Variants of a 66-residue two-helix minibinder against a bacterial helix-turn-helix domain protein

The target is a helix-turn-helix domain protein from bacteria.

Target sequence: MVTLFLTKTLLKIIIMALDLTKKLDKIFHERTRLGVMSILMASHDEISFSELAKKLELTRGNLSVHLKVLEDSGYIKSRKEFVNRKPHTTYYVTETGKKAFEEYLKLLEQIIKNANL

Starting binder sequence: SKIEQIEAAMREVRSRLRSAKRKLKALRESEEKDYKAIDDVEEDIAEYYAMLYLLARLKRKEEAAQ

Modelled complex:
């Protein structure tokens, strides 16, 4: 119970921190795009469109919209190939995207540290 | 310790992620679909992945400081 209460407090602080970053980079000010970046940044390898859709539980159309925004901003790139005569697309984060995401995360971490976590 | 608190938060977020996926399945299987609730849970799932990344990053920084 005490551990669960402390964990909920940490989650509230993280949520508040996400609100404070809205003016710094609006590309990340969308929960789905933030999730996509987080999954891609956690992986050392490129991740397929299908795997992203499965992890996020999104329709292909919905995911495609968010991936296009990230790609148009220069934060991710795609690699297209054919596997068994079908399109197969994978994604990775660019150096620009890594830098932008790291700057975004630095603000969040400052807020968490100030909340004595 | 701070590391133990971060690890506990990660376990809680993973638990919430599993629950959100179950809730989403139930919402999608309902005869009378609540599309706003579906959208909201989809966004929650994405946010939980962001929370896991942030918590893992905080853990790595805390480990490096020891």
């Amino acid at each position: 119970m005490v551990t669960l209460f402390l964990t909920k407090t940490l989650l509230k602080i993280i949520i508040m921190a996400l609100d404070l970053t809205k003016k710094l980079d609006k590309i990340f000010h969308e929960r789905t795009r933030l999730g996509v970046m987080s999954i891609l940044m956690a992986s050392h390898d490129e991740i397929s469109f299908s795997e992203l859709a499965k992890k996020l539980e999104l329709t292909r159309g919905n995911l495609s919209v968010h991936l296009k925004v990230l790609e148009d901003s220069g934060y991710i790139k795609s690699r297209k190939e054919f596997v068994n005569r079908k399109p197969h697309t994978t994604y990775y984060v660019t150096e620009t995207g890594k830098k932008a995401f790291e700057e975004y995360l630095k603000l969040l971490e400052q807020i968490i540290k100030n909340a004595n976590l | 310790s701070k590391i133990e608190q971060i690890e506990a938060a990660m376990r809680e977020v993973r638990s919430r992620l599993r629950s959100a996926k179950r809730k989403l399945k139930a919402l999608r299987e309902s005869e009378e679909k609540d599309y706003k609730a579906i959208d909201d849970v989809e966004e929650d799932i994405a946010e939980y992945y962001a929370m896991l990344y942030l918590l893992a990053r905080l853990k790595r920084k805390e480990e490096a400081a020891q």

The structures and the changes in binding described here are a computational model's predictions; none of them was measured.

1. The outcome of V41T/L54F, set against the starting design, was a predicted gain in binding to the target. Both positions are in the binder's helix 2. V41 had no steady target contact, and neither did T41. L54 had rested against target L105 and L108; F54 lay against E109 and I112 instead. The larger aromatic side chain may have suited this greasy stretch of the target's last helix, but the pair was not separated. Both replacements were carried forward into the new parent.

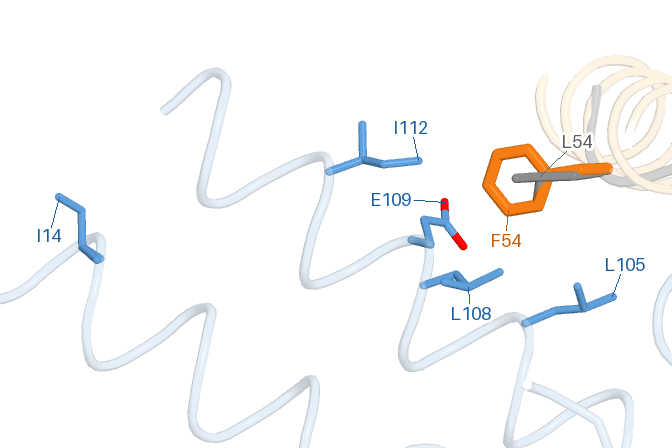
Close-up of L54F near target L105, L108, E109 and I112, with the old side chain in gray, the new one in orange and the target's residues in blue. Only one of the repeated predictions is pictured each time, with dashes for its possible hydrogen bonds; some don't hold up in repeat predictions, and the text doesn't count them.

2. Predicted affinity for the target after K21L/R28N: greatly reduced. Both residues are in helix 1, facing the target loop that holds E57. In the parent, the K21 side chain hydrogen-bonded to the backbone of K55 and lay along E57, while R28 hydrogen-bonded to the backbone of E57 and paired with its charge. The model could not place this variant reliably, so its new contacts cannot be read. Losing two positive charges beside an acidic residue probably hurt. The parent stayed as it was.

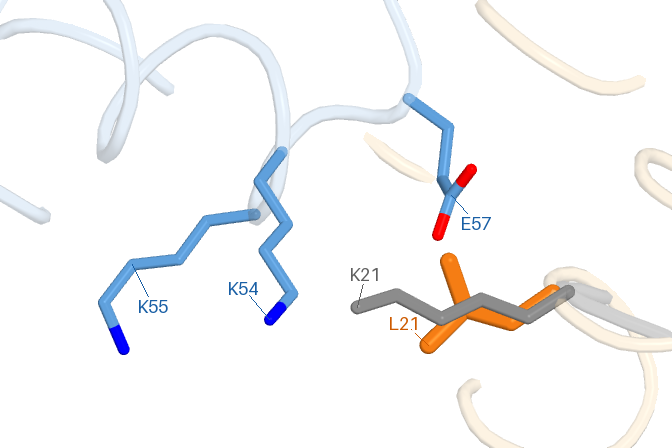
Close-up of K21L, laid onto the parent's pose, near target K54, K55 and E57.

3. The predicted binding outcome for E47D/Y53M, with the parent as the point of comparison, was a large loss. Both sit in helix 2. E47 had formed a salt bridge with target R31, and Y53 had filled a pocket lined by S38, M41, A42, F101 and L105. Again the model gave no dependable placement, so the damage cannot be traced to one contact. Replacing a tyrosine with a non-aromatic side chain in that pocket is a plausible contributor, as is the shorter acid at 47. Neither replacement was kept.

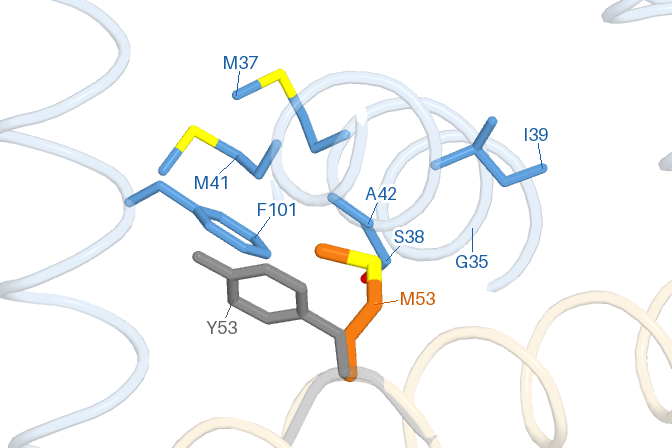
Close-up of Y53M, laid onto the parent's pose, near target S38, I39, M41, A42 and F101.

4. Here A8G/E31G was examined. Predicted binding to the target was enhanced by it. A8 is in helix 1 and E31 in the loop between the binder's helices; neither had a steady target contact before or after. The contacts therefore don't explain the result. An effect on the binder's own shape is possible, since glycine is the most flexible residue, but nothing here tests that. Both glycines joined the parent.

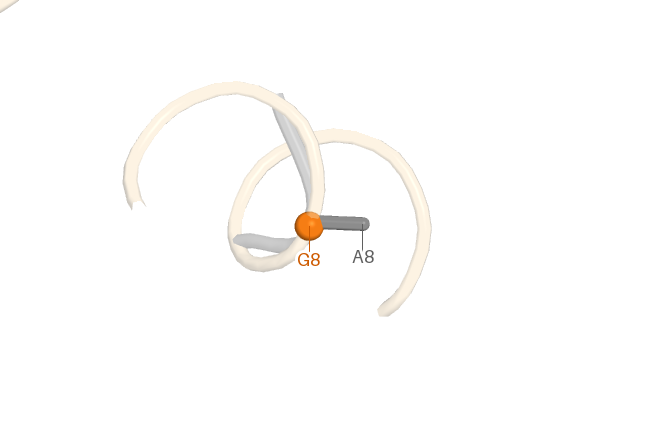
Close-up of A8G, where no target residue is close enough to be drawn.

5. I'd call E42L/E43D a clear loser for binding the target, by a large predicted margin. These neighbors open the target-facing part of helix 2. E42 had rested on target L58; L42 moved to E57. D43 kept both its packing and its salt bridge with R31, but the separate salt bridge from binder D44 to R31 disappeared, while E47 gained packing there. Less negative charge around R31 may be part of the cause. The parent was unchanged.

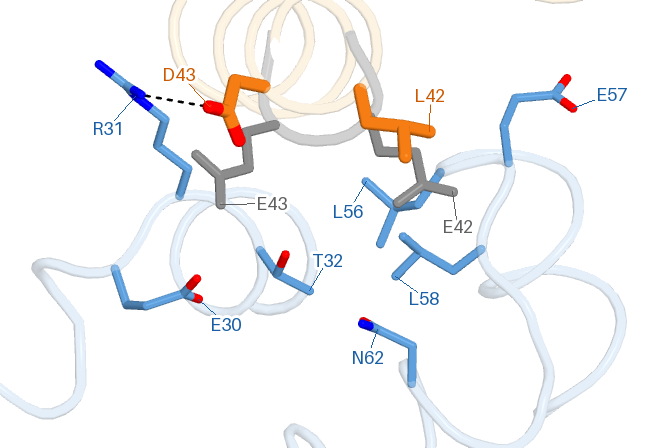
Close-up of E42L and E43D near target E30, R31, E57, L58 and N62.

6. Under E42L/A46G, predicted affinity for the target went down. L42 touched both E57 and L58, more than E42 had managed. A46, one turn further along helix 2, had rested on target T32; G46 made only marginal contact with R31, G35 and L56. Binder E47 also gained packing on R31. Glycine's missing methyl group could account for the weaker contact at 46, but the loss cannot be assigned to either replacement. The parent stood.

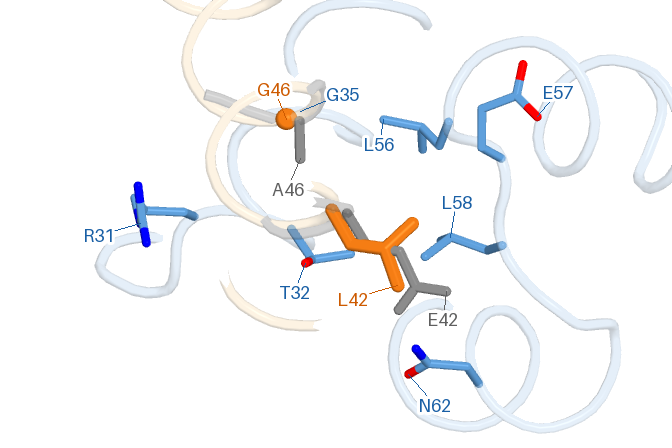
Close-up of E42L and A46G near target R31, T32, G35, E57 and L58.

7. The outcome of K23R/E42L was a large predicted loss of binding to the target. K23, in helix 1, had no steady target contact, and arginine there found none. L42 again lay against E57 and L58, and E47 again gained packing on R31. Even the crowding of like charges between binder E43 and target E30 eased. On contacts alone this should not have been so poor, and they don't explain it. Both replacements were dropped.

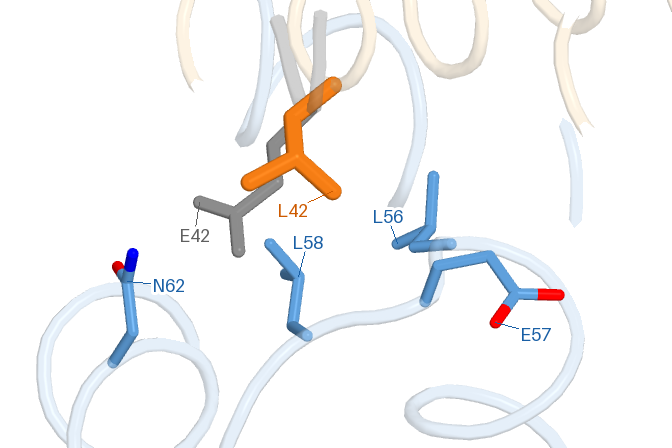
Close-up of E42L near target L56, E57, L58 and N62.

8. Predicted affinity for the target after E43D/A46G: reduced. D43 kept its packing and salt bridge with R31, stayed uncomfortably near the like charge of E30, and added a hydrogen bond to T32. G46 lost the firm contact with T32 and only grazed R31, G35 and L56. Elsewhere, E42 gained a hydrogen bond to N62 and E47 gained packing on R31. The extra contacts did not rescue the variant, and they leave the cause open. The parent remained in place.

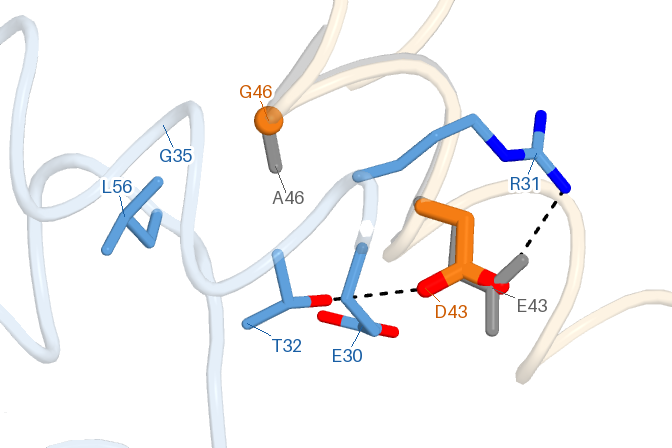
Close-up of E43D and A46G near target E30, R31, T32, G35 and L56.

9. The predicted binding outcome for R14E/A46G, with the parent as the point of comparison, was a gain. R14 is in helix 1 and had no steady target contact as either residue. G46 brushed past R31, T32, L34, G35 and L56 without settling on any. The visible change was at the start of helix 1: Q5 now rested on target L6, and A9 and E12 on L11. The R28 salt bridge with E57 was lost. Glycine's small size may have let the helices sit differently, but the credit cannot be divided. Both replacements entered the parent.

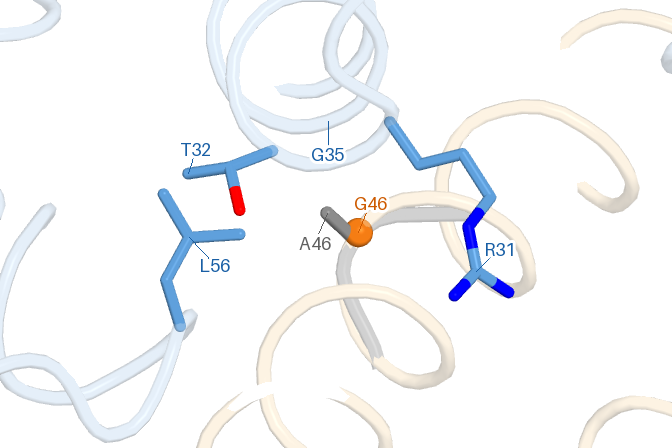
Close-up of A46G, with the old binder laid onto the new pose, near target R31, T32, G35 and L56.

10. Here R57I/L58D was examined. Predicted binding to the target was strongly diminished by it. Both lie late in helix 2. R57 had made salt bridges with target E102 and E109 and packed on L105; I57 held nothing steadily. L58 had only skimmed E109, and D58 did not reach it. The whole pose shifted, and the helix 1 contacts with L6 and L11 went too. Isoleucine cannot pair with acidic residues, which probably mattered. The parent was retained.

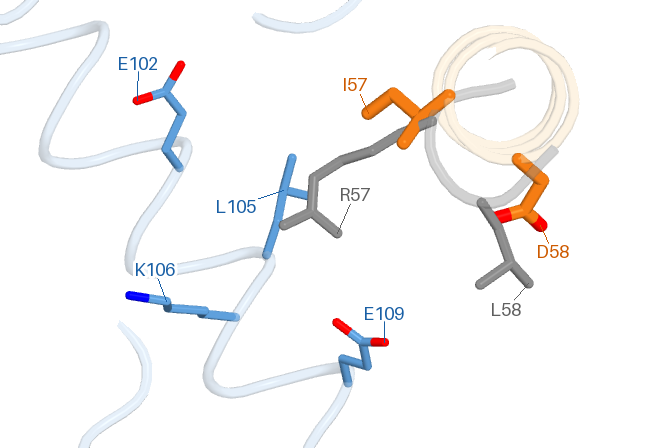
Close-up of R57I and L58D near target E102, L105, K106 and E109.

11. I'd call E42L/E47R a heavy loser for binding the target, on the model's prediction. In this parent, E42 rested on L58 and hydrogen-bonded to N62; L42 covered E57 and L58 but gave up that hydrogen bond. E47 had packed on L18 and R31 and paired with R31's charge. R47 still lay on L18, but now faced R31 with the same charge, and D44's salt bridge with R31 was lost as well. Charge repulsion is the likeliest reason. Neither replacement was kept.

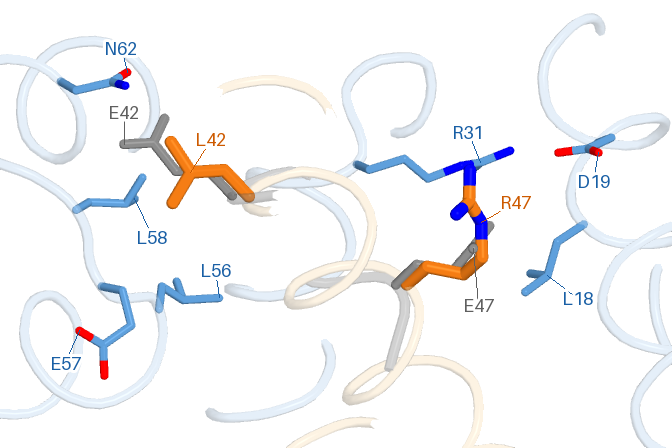
Close-up of E42L and E47R near target L18, R31, E57, L58 and N62.

12. Under R16V/F54M, predicted affinity for the target went down. R16, in helix 1, had only light contact with L11 and I15, and V16 had none that lasted. F54 had been resting on I14, L108, E109 and I112, joining the target's first and last helices; M54 kept only L105. The contacts of Q5, A9 and E12 also vanished. Losing the broad aromatic surface at 54 may explain part of this. The parent stayed.

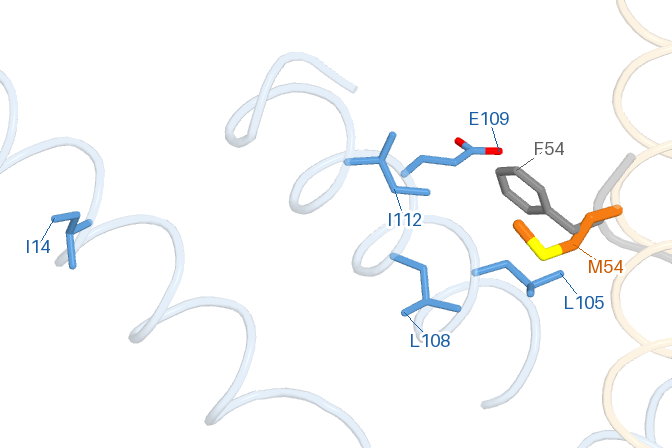
Close-up of F54M near target I14, L105, L108, E109 and I112.

13. The outcome of R28V/L58K was a large predicted loss of binding to the target. R28's side chain had hydrogen-bonded to the backbone of E57; V28 touched nothing steadily. K58, though opposite in charge to nearby E109, formed no lasting contact with it. The helix 1 contacts with L6 and L11 were lost too. Valine's side chain cannot hydrogen-bond, which fits the change at 28. The parent was not altered.

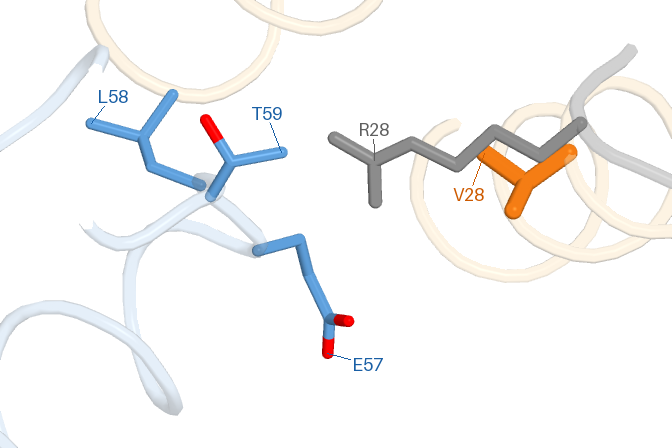
Close-up of R28V near target E57, L58 and T59.

14. Predicted affinity for the target after D40E/E47R: greatly reduced. D40, at the start of helix 2, had barely reached R31, and E40 lost even that. R47 stayed packed on L18 and R31, but its salt bridge had become a clash of like charges, and D44 again let go of R31. A new contact from M51 to L11 did not make up for it. Repulsion at R31 is again the simplest reading. The parent held.

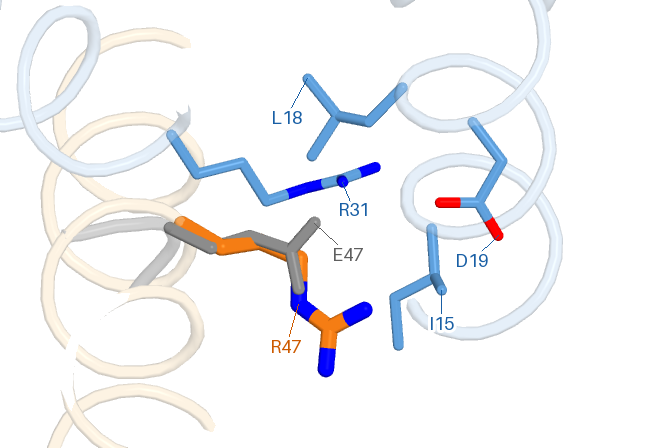
Close-up of E47R near target I15, L18, D19 and R31.

15. The predicted binding outcome for G46A/F54L, with the parent as the point of comparison, was a large loss. A46 regained its firm contact with T32. L54 withdrew from I14, L108, E109 and I112 and rested on L105 alone, and Q5, A9 and E12 again lost their partners. The smaller side chain at 54 probably gave up useful greasy surface, though the alanine may share the blame. Both replacements were rejected.

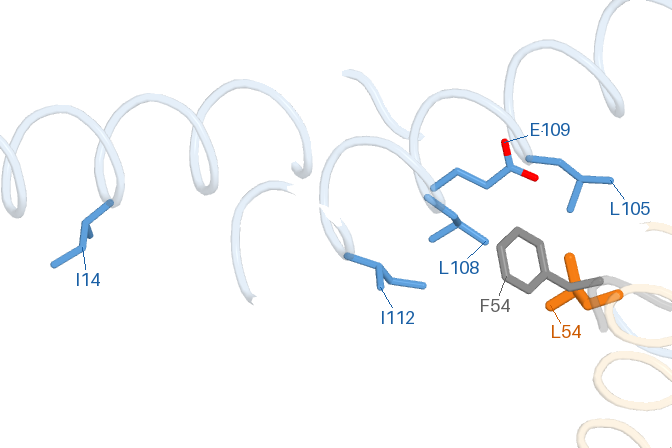
Close-up of F54L near target I14, L105, L108, E109 and I112.

16. Here L24V/D40T was examined. Predicted binding to the target was essentially unaffected by it. L24, in helix 1, rested on E57, and so did V24. T40 made the same light contact with R31 as D40. Binder K25 gained a salt bridge with E57, without a visible benefit. The two side chains at 24 are both greasy and similar in size, which fits a flat result. The parent was kept.

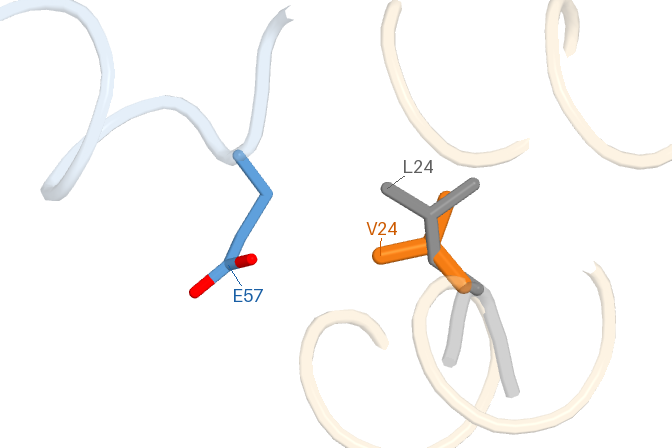
Close-up of L24V near target E57.

17. I'd call I45H/R57N a severe loser for binding the target, as predicted. I45, in the middle of helix 2, had packed on L56 and E57; R57 had bridged to E102 and E109 and lain on L105. The model could not settle on a reliable pose, so neither new contact can be described. A more polar side chain at 45 and a lost positive charge at 57 would both be expected to cost binding. The parent remained.

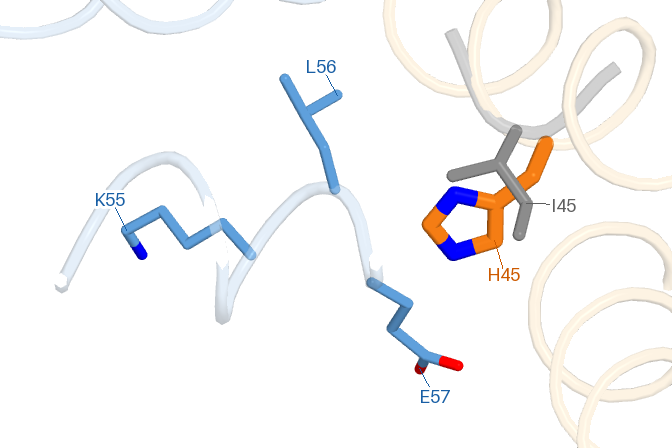
Close-up of I45H near target K55, L56 and E57.

18. Under E12F/D40F, predicted affinity for the target went down. F12 still packed on L11, as E12 had, and F40 still only grazed R31. The one recorded loss was the contact between binder V13 and L11. The bulkier ring at 12 may have crowded its neighbor, but the contacts give only a thin explanation. The parent was left alone.

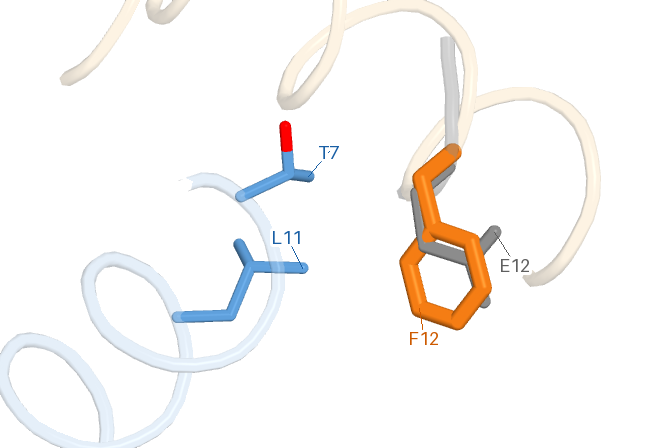
Close-up of E12F near target T7 and L11.

19. The outcome of Q5N/K21Y was a large predicted loss of binding to the target. N5, one carbon shorter than Q5, no longer reached L6, and A9, E12 and V13 all came away from L11. Y21 kept the hydrogen bond to the backbone of K55 and packed on K55 and E57, and R28 recovered its salt bridge with E57. So the trouble seems to lie less in the contacts around 21 than at the start of helix 1, though tyrosine's lack of positive charge may also count. The parent was unchanged.

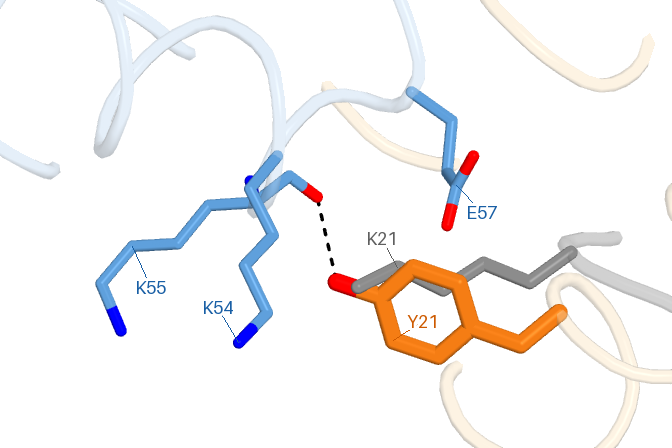
Close-up of K21Y near target K54, K55 and E57.

The best design overall was therefore the parent from variant 9, carrying A8G, R14E, E31G, V41T, A46G and L54F. It was predicted to bind far better than the starting design, with a confidently modelled interface.

Final binder sequence: SKIEQIEGAMREVESRLRSAKRKLKALRESGEKDYKAIDDTEEDIGEYYAMLYFLARLKRKEEAAQ

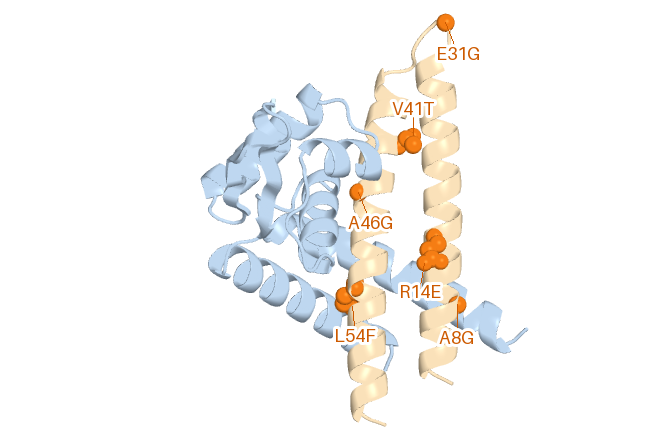
The whole final complex, with the target in pale blue, the binder in pale orange and the side chains that differ from the start shown as orange spheres.

What the predictions favor is a binder whose second helix carries most of the interface. Near its start, the target's R31 wants acidic partners: E43, D44 and E47 all pair with it. Arginine at 47 failed in both variants that tried it, and aspartate did no better at 43 or 47. Glutamate is also the safer choice at 42, because leucine lost every time despite good apparent packing. Further along, I45 should stay greasy against L56, Y53 aromatic in its pocket, and R57 positive between E102 and E109. At 54, phenylalanine was favored over leucine and methionine.

Helix 1 supports this from the side. K21 and R28 should keep side chains that are positive and can hydrogen-bond beside K55 and E57. Q5 seems worth keeping against L6. Position 24 appears tolerant of leucine or valine.

Some doubt remains, because every variant changed two positions at once. Glycine at 46 appeared in both losing and winning pairs, so its value depends on context or on its partners. The gains that came with A8G, E31G and R14E have no explanation in direct contacts. The predictions advise most strongly against placing positive charge near R31, removing it near E57, E102 or E109, and judging a replacement by its count of new contacts alone.